Antibody variants against a Bacillota PPC domain-containing protein

A histidine on a beta strand marks this site on the target, a PPC domain-containing protein from Bacillota. It shares the surface with an arginine, several acidic side chains and a nonpolar patch of loop residues. The binder is an antibody Fv. All structures and effects described here come from a structural model, so they are plausible predictions that no experiment has checked.

Target sequence: MEYKIFANGNEPVIALRLDPGDEMIASILEVGEKENIQAATIEGIGATDDVTIGIMDLNAKEYKLTHYTEPFEITAIAGNLSRKDGKAYLHSHINLGGVDGVVKGGHLDRCVISVTAEIFIRVIDGAIHRTYHDGIGINQMIF

Starting design: VH: QVQLVQSGAEVKKPGASVKVSCKAFGYTFTDHQIHWVRQAPGQGLEWVGWINPGLGYTNYAQKFQGRVTMTRDTSISTAYMELSRLRSDDTAVYYCARMGRSDPTLDIWGQGTMVTVSS VL: DIQMTQSPSSVSASVGDRVTIACRASESIANYLNWYQQRPGKAPQLLIYAASNLASGVPSRFSGSGSGTDFTLTINSLQPEDFATYYCQQGLLTPVTFGGGTKLEIK

Residues are numbered sequentially along each chain, without an antibody numbering scheme. At the start, heavy-chain CDR-H1 and CDR-H3 lie against target H67, T69 and E70, while CDR-H2 reaches target P20, D49 and V115. The light chain meets target D109, R110, G21 and E23. Each variant is made from and compared with the incumbent, the best design so far.

The first variant changes D to S at heavy-chain position 103, in CDR-H3, and is predicted to bind far more tightly. The aspartate hydrogen bonds to target H67 through its backbone, whereas the serine only grazes that residue. Elsewhere, heavy-chain N59 comes to rest against target G21. These contacts hardly explain so large a gain. One possibility is that an aspartate with no salt bridge to the target is costly near this acidic surface, and a small neutral residue removes that cost. This variant becomes the incumbent.

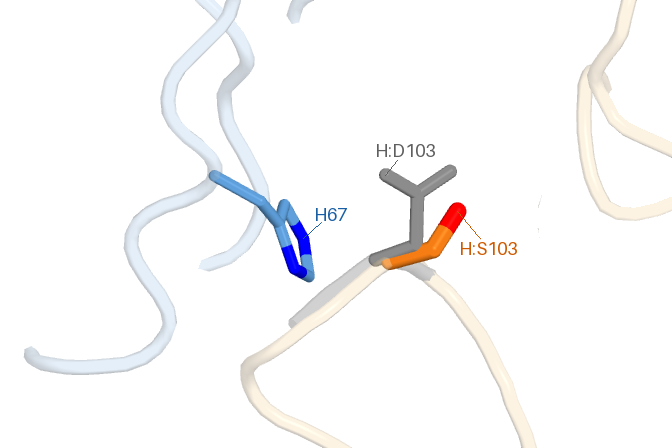
D to S at heavy-chain position 103 beside target H67, with the old side chain in gray, the new one in orange and the target in blue. Dashes in these pictures mark polar contacts in a single prediction; the description keeps to bonds found in a majority of the models.

Changing G to F at light-chain position 91, in CDR-L3, is predicted to be harmless but of no real help. Both residues make a backbone hydrogen bond to target R110, and the ring adds no target contact. Heavy-chain N59 loses its hydrogen bond to the backbone of target P20, and light-chain L92 no longer leans on target R110, apparently at little net cost. The incumbent stays.

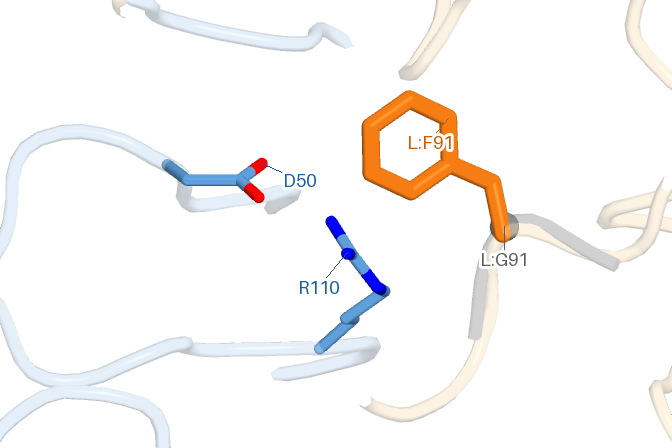
G to F at light-chain position 91, with target D50 and R110.

The variant with Y to D at light-chain position 32, in CDR-L1, is expected to be a much weaker binder. The tyrosine hydrogen bonds to target D109 and lies against target R110. With aspartate, the model cannot place the antibody reliably, so the new contacts are unknown. The mutation probably gives up both interactions while bringing a negative charge toward target D109. It is not kept.

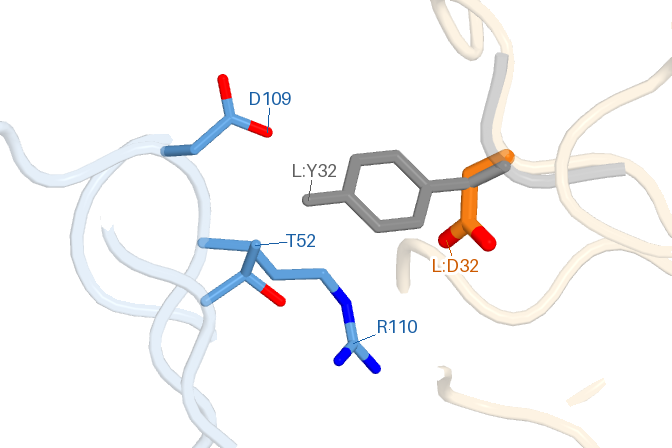
G to side-chain comparison aside, Y to D at light-chain position 32 is overlaid on the incumbent's pose, with target T52, D109 and R110.

Mutating M to F at heavy-chain position 99, in CDR-H3, is predicted to diminish binding sharply. The methionine nestles against target D50, H67 and T69, while the phenylalanine variant has no dependable bound arrangement. Both side chains are nonpolar, so shape is the likely problem: a flexible chain can fit where a broad, rigid ring may not. The incumbent is unchanged.

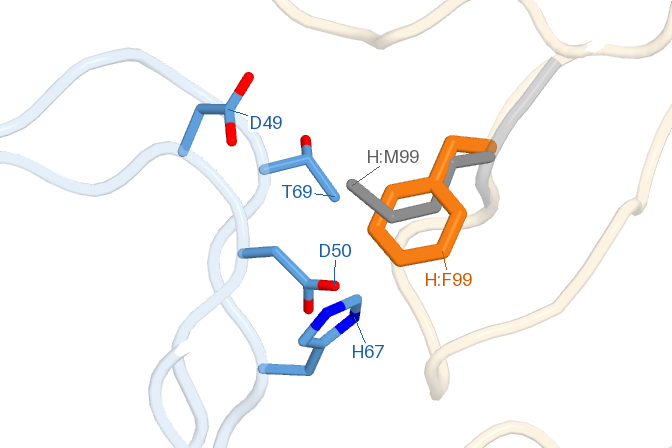
M to F at heavy-chain position 99, with target D49, D50, H67 and T69.

With S to H at heavy-chain position 102, also in CDR-H3, the antibody is predicted to bind more weakly. Either residue only brushes target H67, but the neighboring heavy-chain R101 loses its packing against target Y68. The larger side chain may disturb the loop without offering a useful contact of its own. Serine stays.

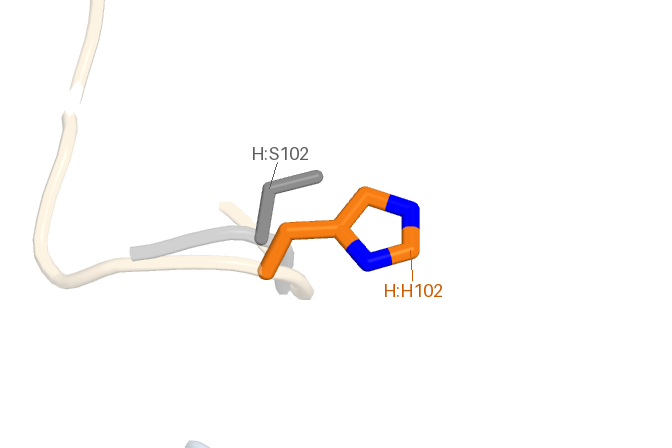
S to H at heavy-chain position 102, with no target residue near enough to be drawn.

The mutation G to Y at light-chain position 91 is predicted to be very harmful. Glycine makes its backbone hydrogen bond to target R110, whereas the tyrosine variant yields no trustworthy complex. Bulk alone is a poor explanation, since phenylalanine is tolerated here. The added hydroxyl may lack room or a hydrogen-bonding partner, though no contacts are available to confirm this. Glycine is retained.

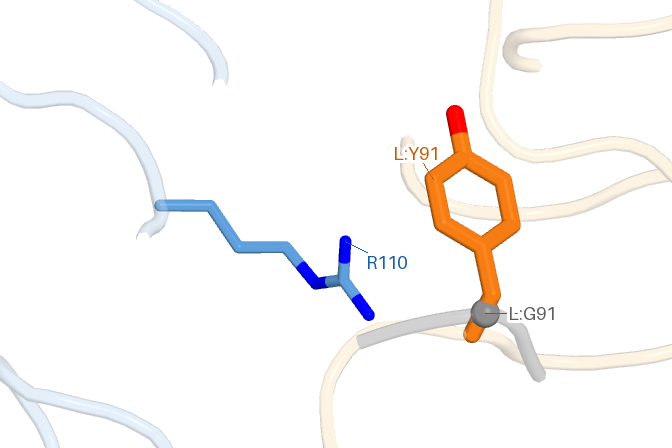
G to Y at light-chain position 91, with target R110.

Changing N to L at heavy-chain position 52, in CDR-H2, is expected to give a far weaker binder. The asparagine hydrogen bonds to target D49, as does heavy-chain Q33. With leucine, the antibody's placement becomes uncertain. Leucine is close to asparagine in size but its side chain donates no hydrogen bond, which suggests that this carboxylate needs a polar partner. The mutation is dropped.

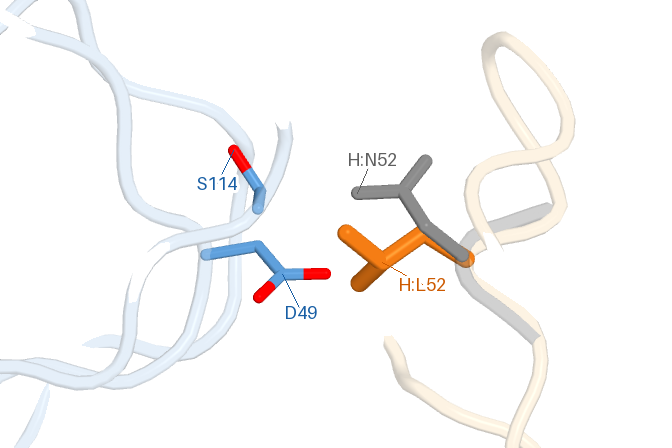
N to L at heavy-chain position 52, overlaid on the incumbent's pose, with target D49 and S114.

In CDR-H1, H to W at heavy-chain position 32 is predicted to be harmful. Both rings sit against target T69, so the direct contact survives, but heavy-chain R101 again comes away from target Y68. The bigger indole may crowd CDR-H3 while gaining nothing on the target. The incumbent keeps its histidine.

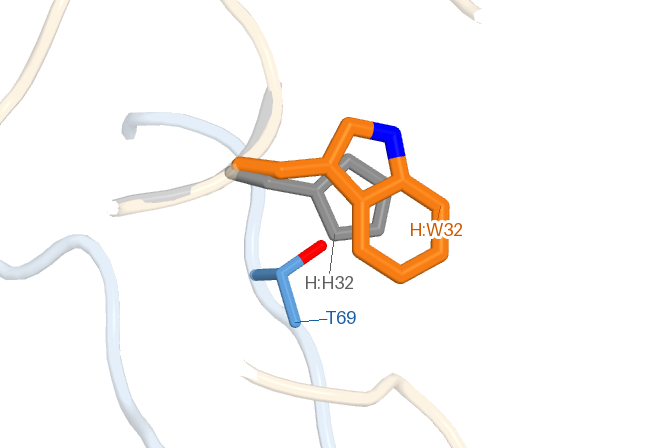
H to W at heavy-chain position 32, with target T69.

The variant carrying W to S at heavy-chain position 50, in CDR-H2, is predicted to bind much more weakly. Tryptophan covers target P20, a common pairing of an aromatic face with a proline ring, while serine makes no lasting target contact. Heavy-chain N59 also loses its hydrogen bond to the backbone of target P20, and heavy-chain D31 loses its backbone hydrogen bond and packing with target E70. Such widespread losses suggest that the tryptophan helps seat the whole heavy chain. It stays.

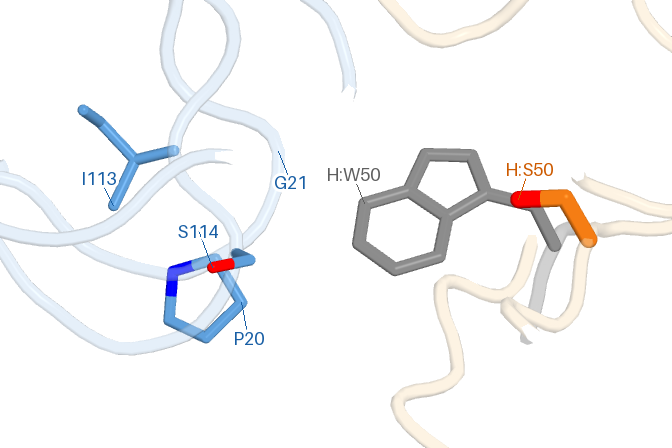
W to S at heavy-chain position 50, with target P20, G21, I113 and S114.

Mutating A to K at light-chain position 30, in CDR-L1, is predicted to boost binding. Alanine has no persistent contact with the target. Lysine reaches target D109, forming a salt bridge to its side chain and a hydrogen bond to its backbone. Meanwhile, heavy-chain Y57 gains packing against target P20, and heavy-chain N59 loses its hydrogen bond to that residue's backbone. The new charge pair is the likeliest source of the gain, and this variant becomes the incumbent.

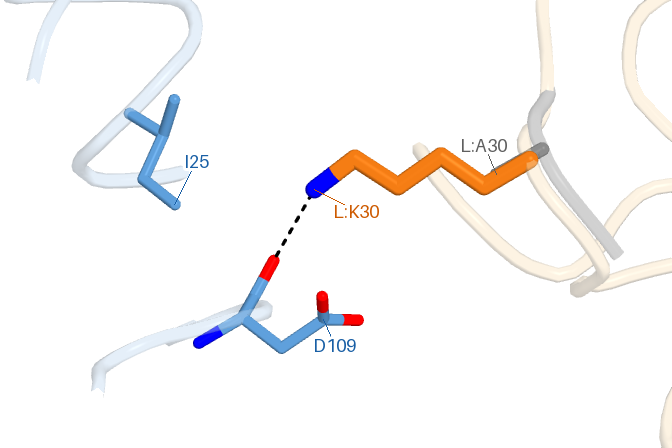
A to K at light-chain position 30, with target I25 and D109.

The mutation M to R at heavy-chain position 99 is predicted to be severely harmful. Methionine's packing against target D50, H67 and T69 gives way to a complex too uncertain to interpret. Although target D50 offers an opposite charge, arginine's long side chain and strongly hydrated tip probably fit poorly in a close-packed spot. The incumbent stands.

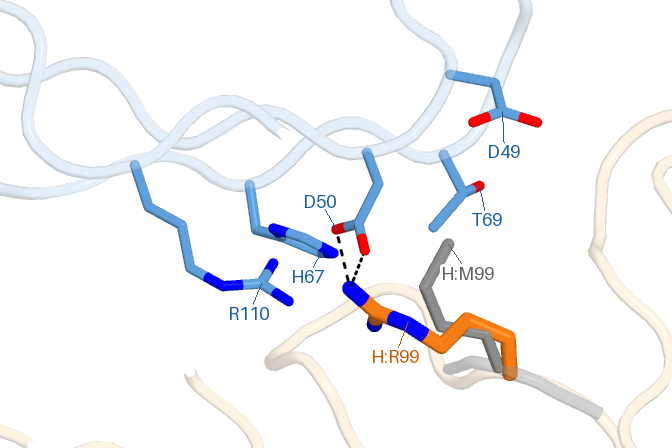
M to R at heavy-chain position 99, with target D49, D50, H67, T69 and R110.

With Y to F at light-chain position 32, the antibody is expected to be a far weaker binder. Phenylalanine still lies against target R110, but the tyrosine's hydrogen bond and packing with target D109 are gone. Only the hydroxyl is removed, so its hydrogen bond appears to matter greatly, in keeping with the aspartate result at this position. Tyrosine is retained.

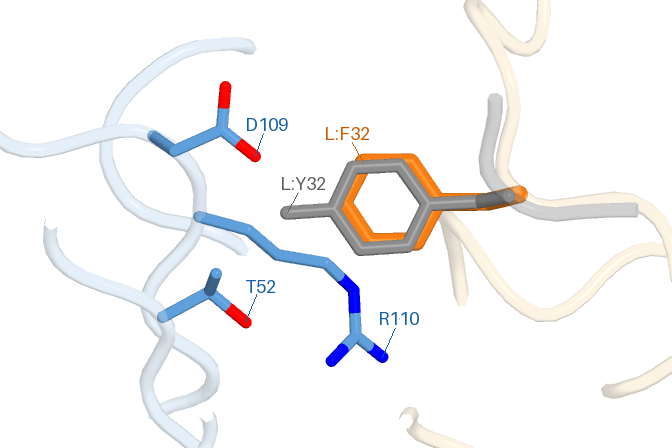
Y to F at light-chain position 32, with target T52, D109 and R110.

Changing M to L at heavy-chain position 99 is predicted to be helpful. Leucine touches target D50, H67 and T69 just as methionine does, and heavy-chain H32 gains a hydrogen bond to target T69. Taken with the phenylalanine and arginine variants, this suggests a space suited to a medium-sized aliphatic side chain, where the more compact leucine lets its neighbors settle. This variant becomes the incumbent.

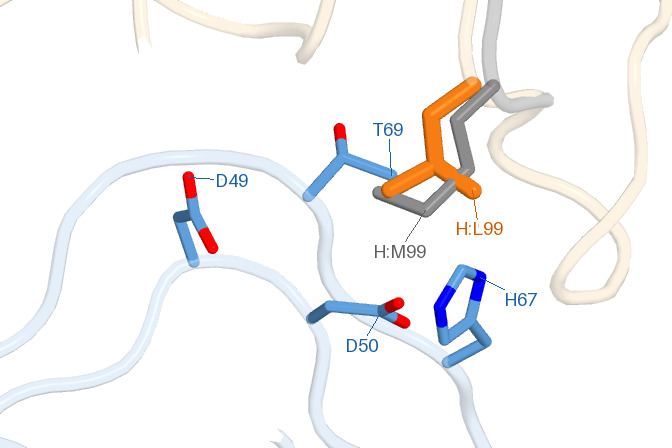
M to L at heavy-chain position 99, with target D49, D50, H67 and T69.

In CDR-H2, Y to M at heavy-chain position 57 is predicted to leave binding about the same. Tyrosine rests on target V115, while methionine makes only glancing contact with target P20, S114 and V115. The ring's packing seems to contribute little, or the lighter contacts make up for it. The mutation is not carried forward.

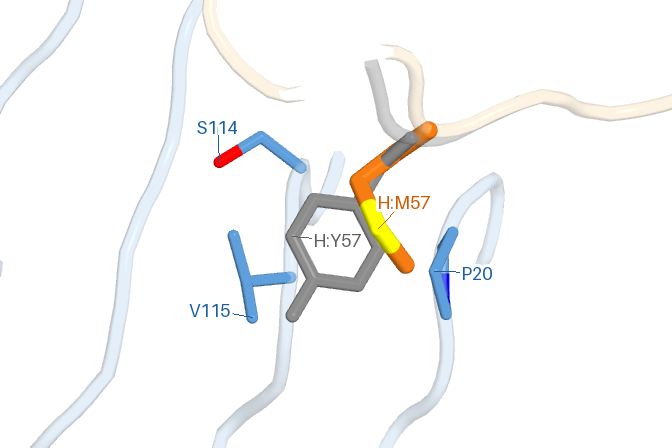
Y to M at heavy-chain position 57, with target P20, S114 and V115.

The best design overall combines D to S at heavy-chain position 103, A to K at light-chain position 30 and M to L at heavy-chain position 99. It is predicted to bind far more tightly than the starting design, and its interface is modelled with confidence.

Final design: VH: QVQLVQSGAEVKKPGASVKVSCKAFGYTFTDHQIHWVRQAPGQGLEWVGWINPGLGYTNYAQKFQGRVTMTRDTSISTAYMELSRLRSDDTAVYYCARLGRSSPTLDIWGQGTMVTVSS VL: DIQMTQSPSSVSASVGDRVTIACRASESIKNYLNWYQQRPGKAPQLLIYAASNLASGVPSRFSGSGSGTDFTLTINSLQPEDFATYYCQQGLLTPVTFGGGTKLEIK

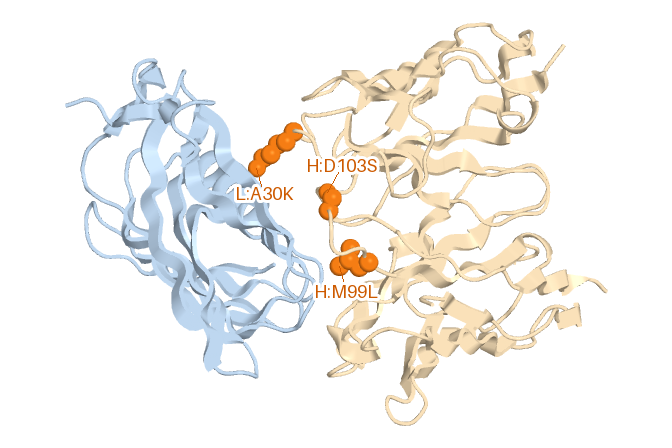
The whole final complex, with the target in pale blue, the binder in pale orange and the side chains that differ from the start as orange spheres.

Against this target, the predictions favor hydrogen-bond donors for the acidic residues: tyrosine at light-chain position 32 and lysine at light-chain position 30 for target D109, and asparagine at heavy-chain position 52 for target D49. For packing, they favor tryptophan at heavy-chain position 50 over target P20, and a medium-sized aliphatic residue at heavy-chain position 99 against target D50, H67 and T69, with leucine the best of those tried. Small, neutral serine is preferred at heavy-chain positions 102 and 103, while heavy-chain position 57 accepts either tyrosine or methionine.

The predictions argue against aspartate at heavy-chain position 103 or light-chain position 32, and against losing the tyrosine hydroxyl or asparagine amide that meet target D109 and D49. They also disfavor phenylalanine or arginine at heavy-chain position 99, tryptophan at heavy-chain position 32 and tyrosine at light-chain position 91. Added positive charge is expected to help where it can reach an acidic partner without disturbing the packing.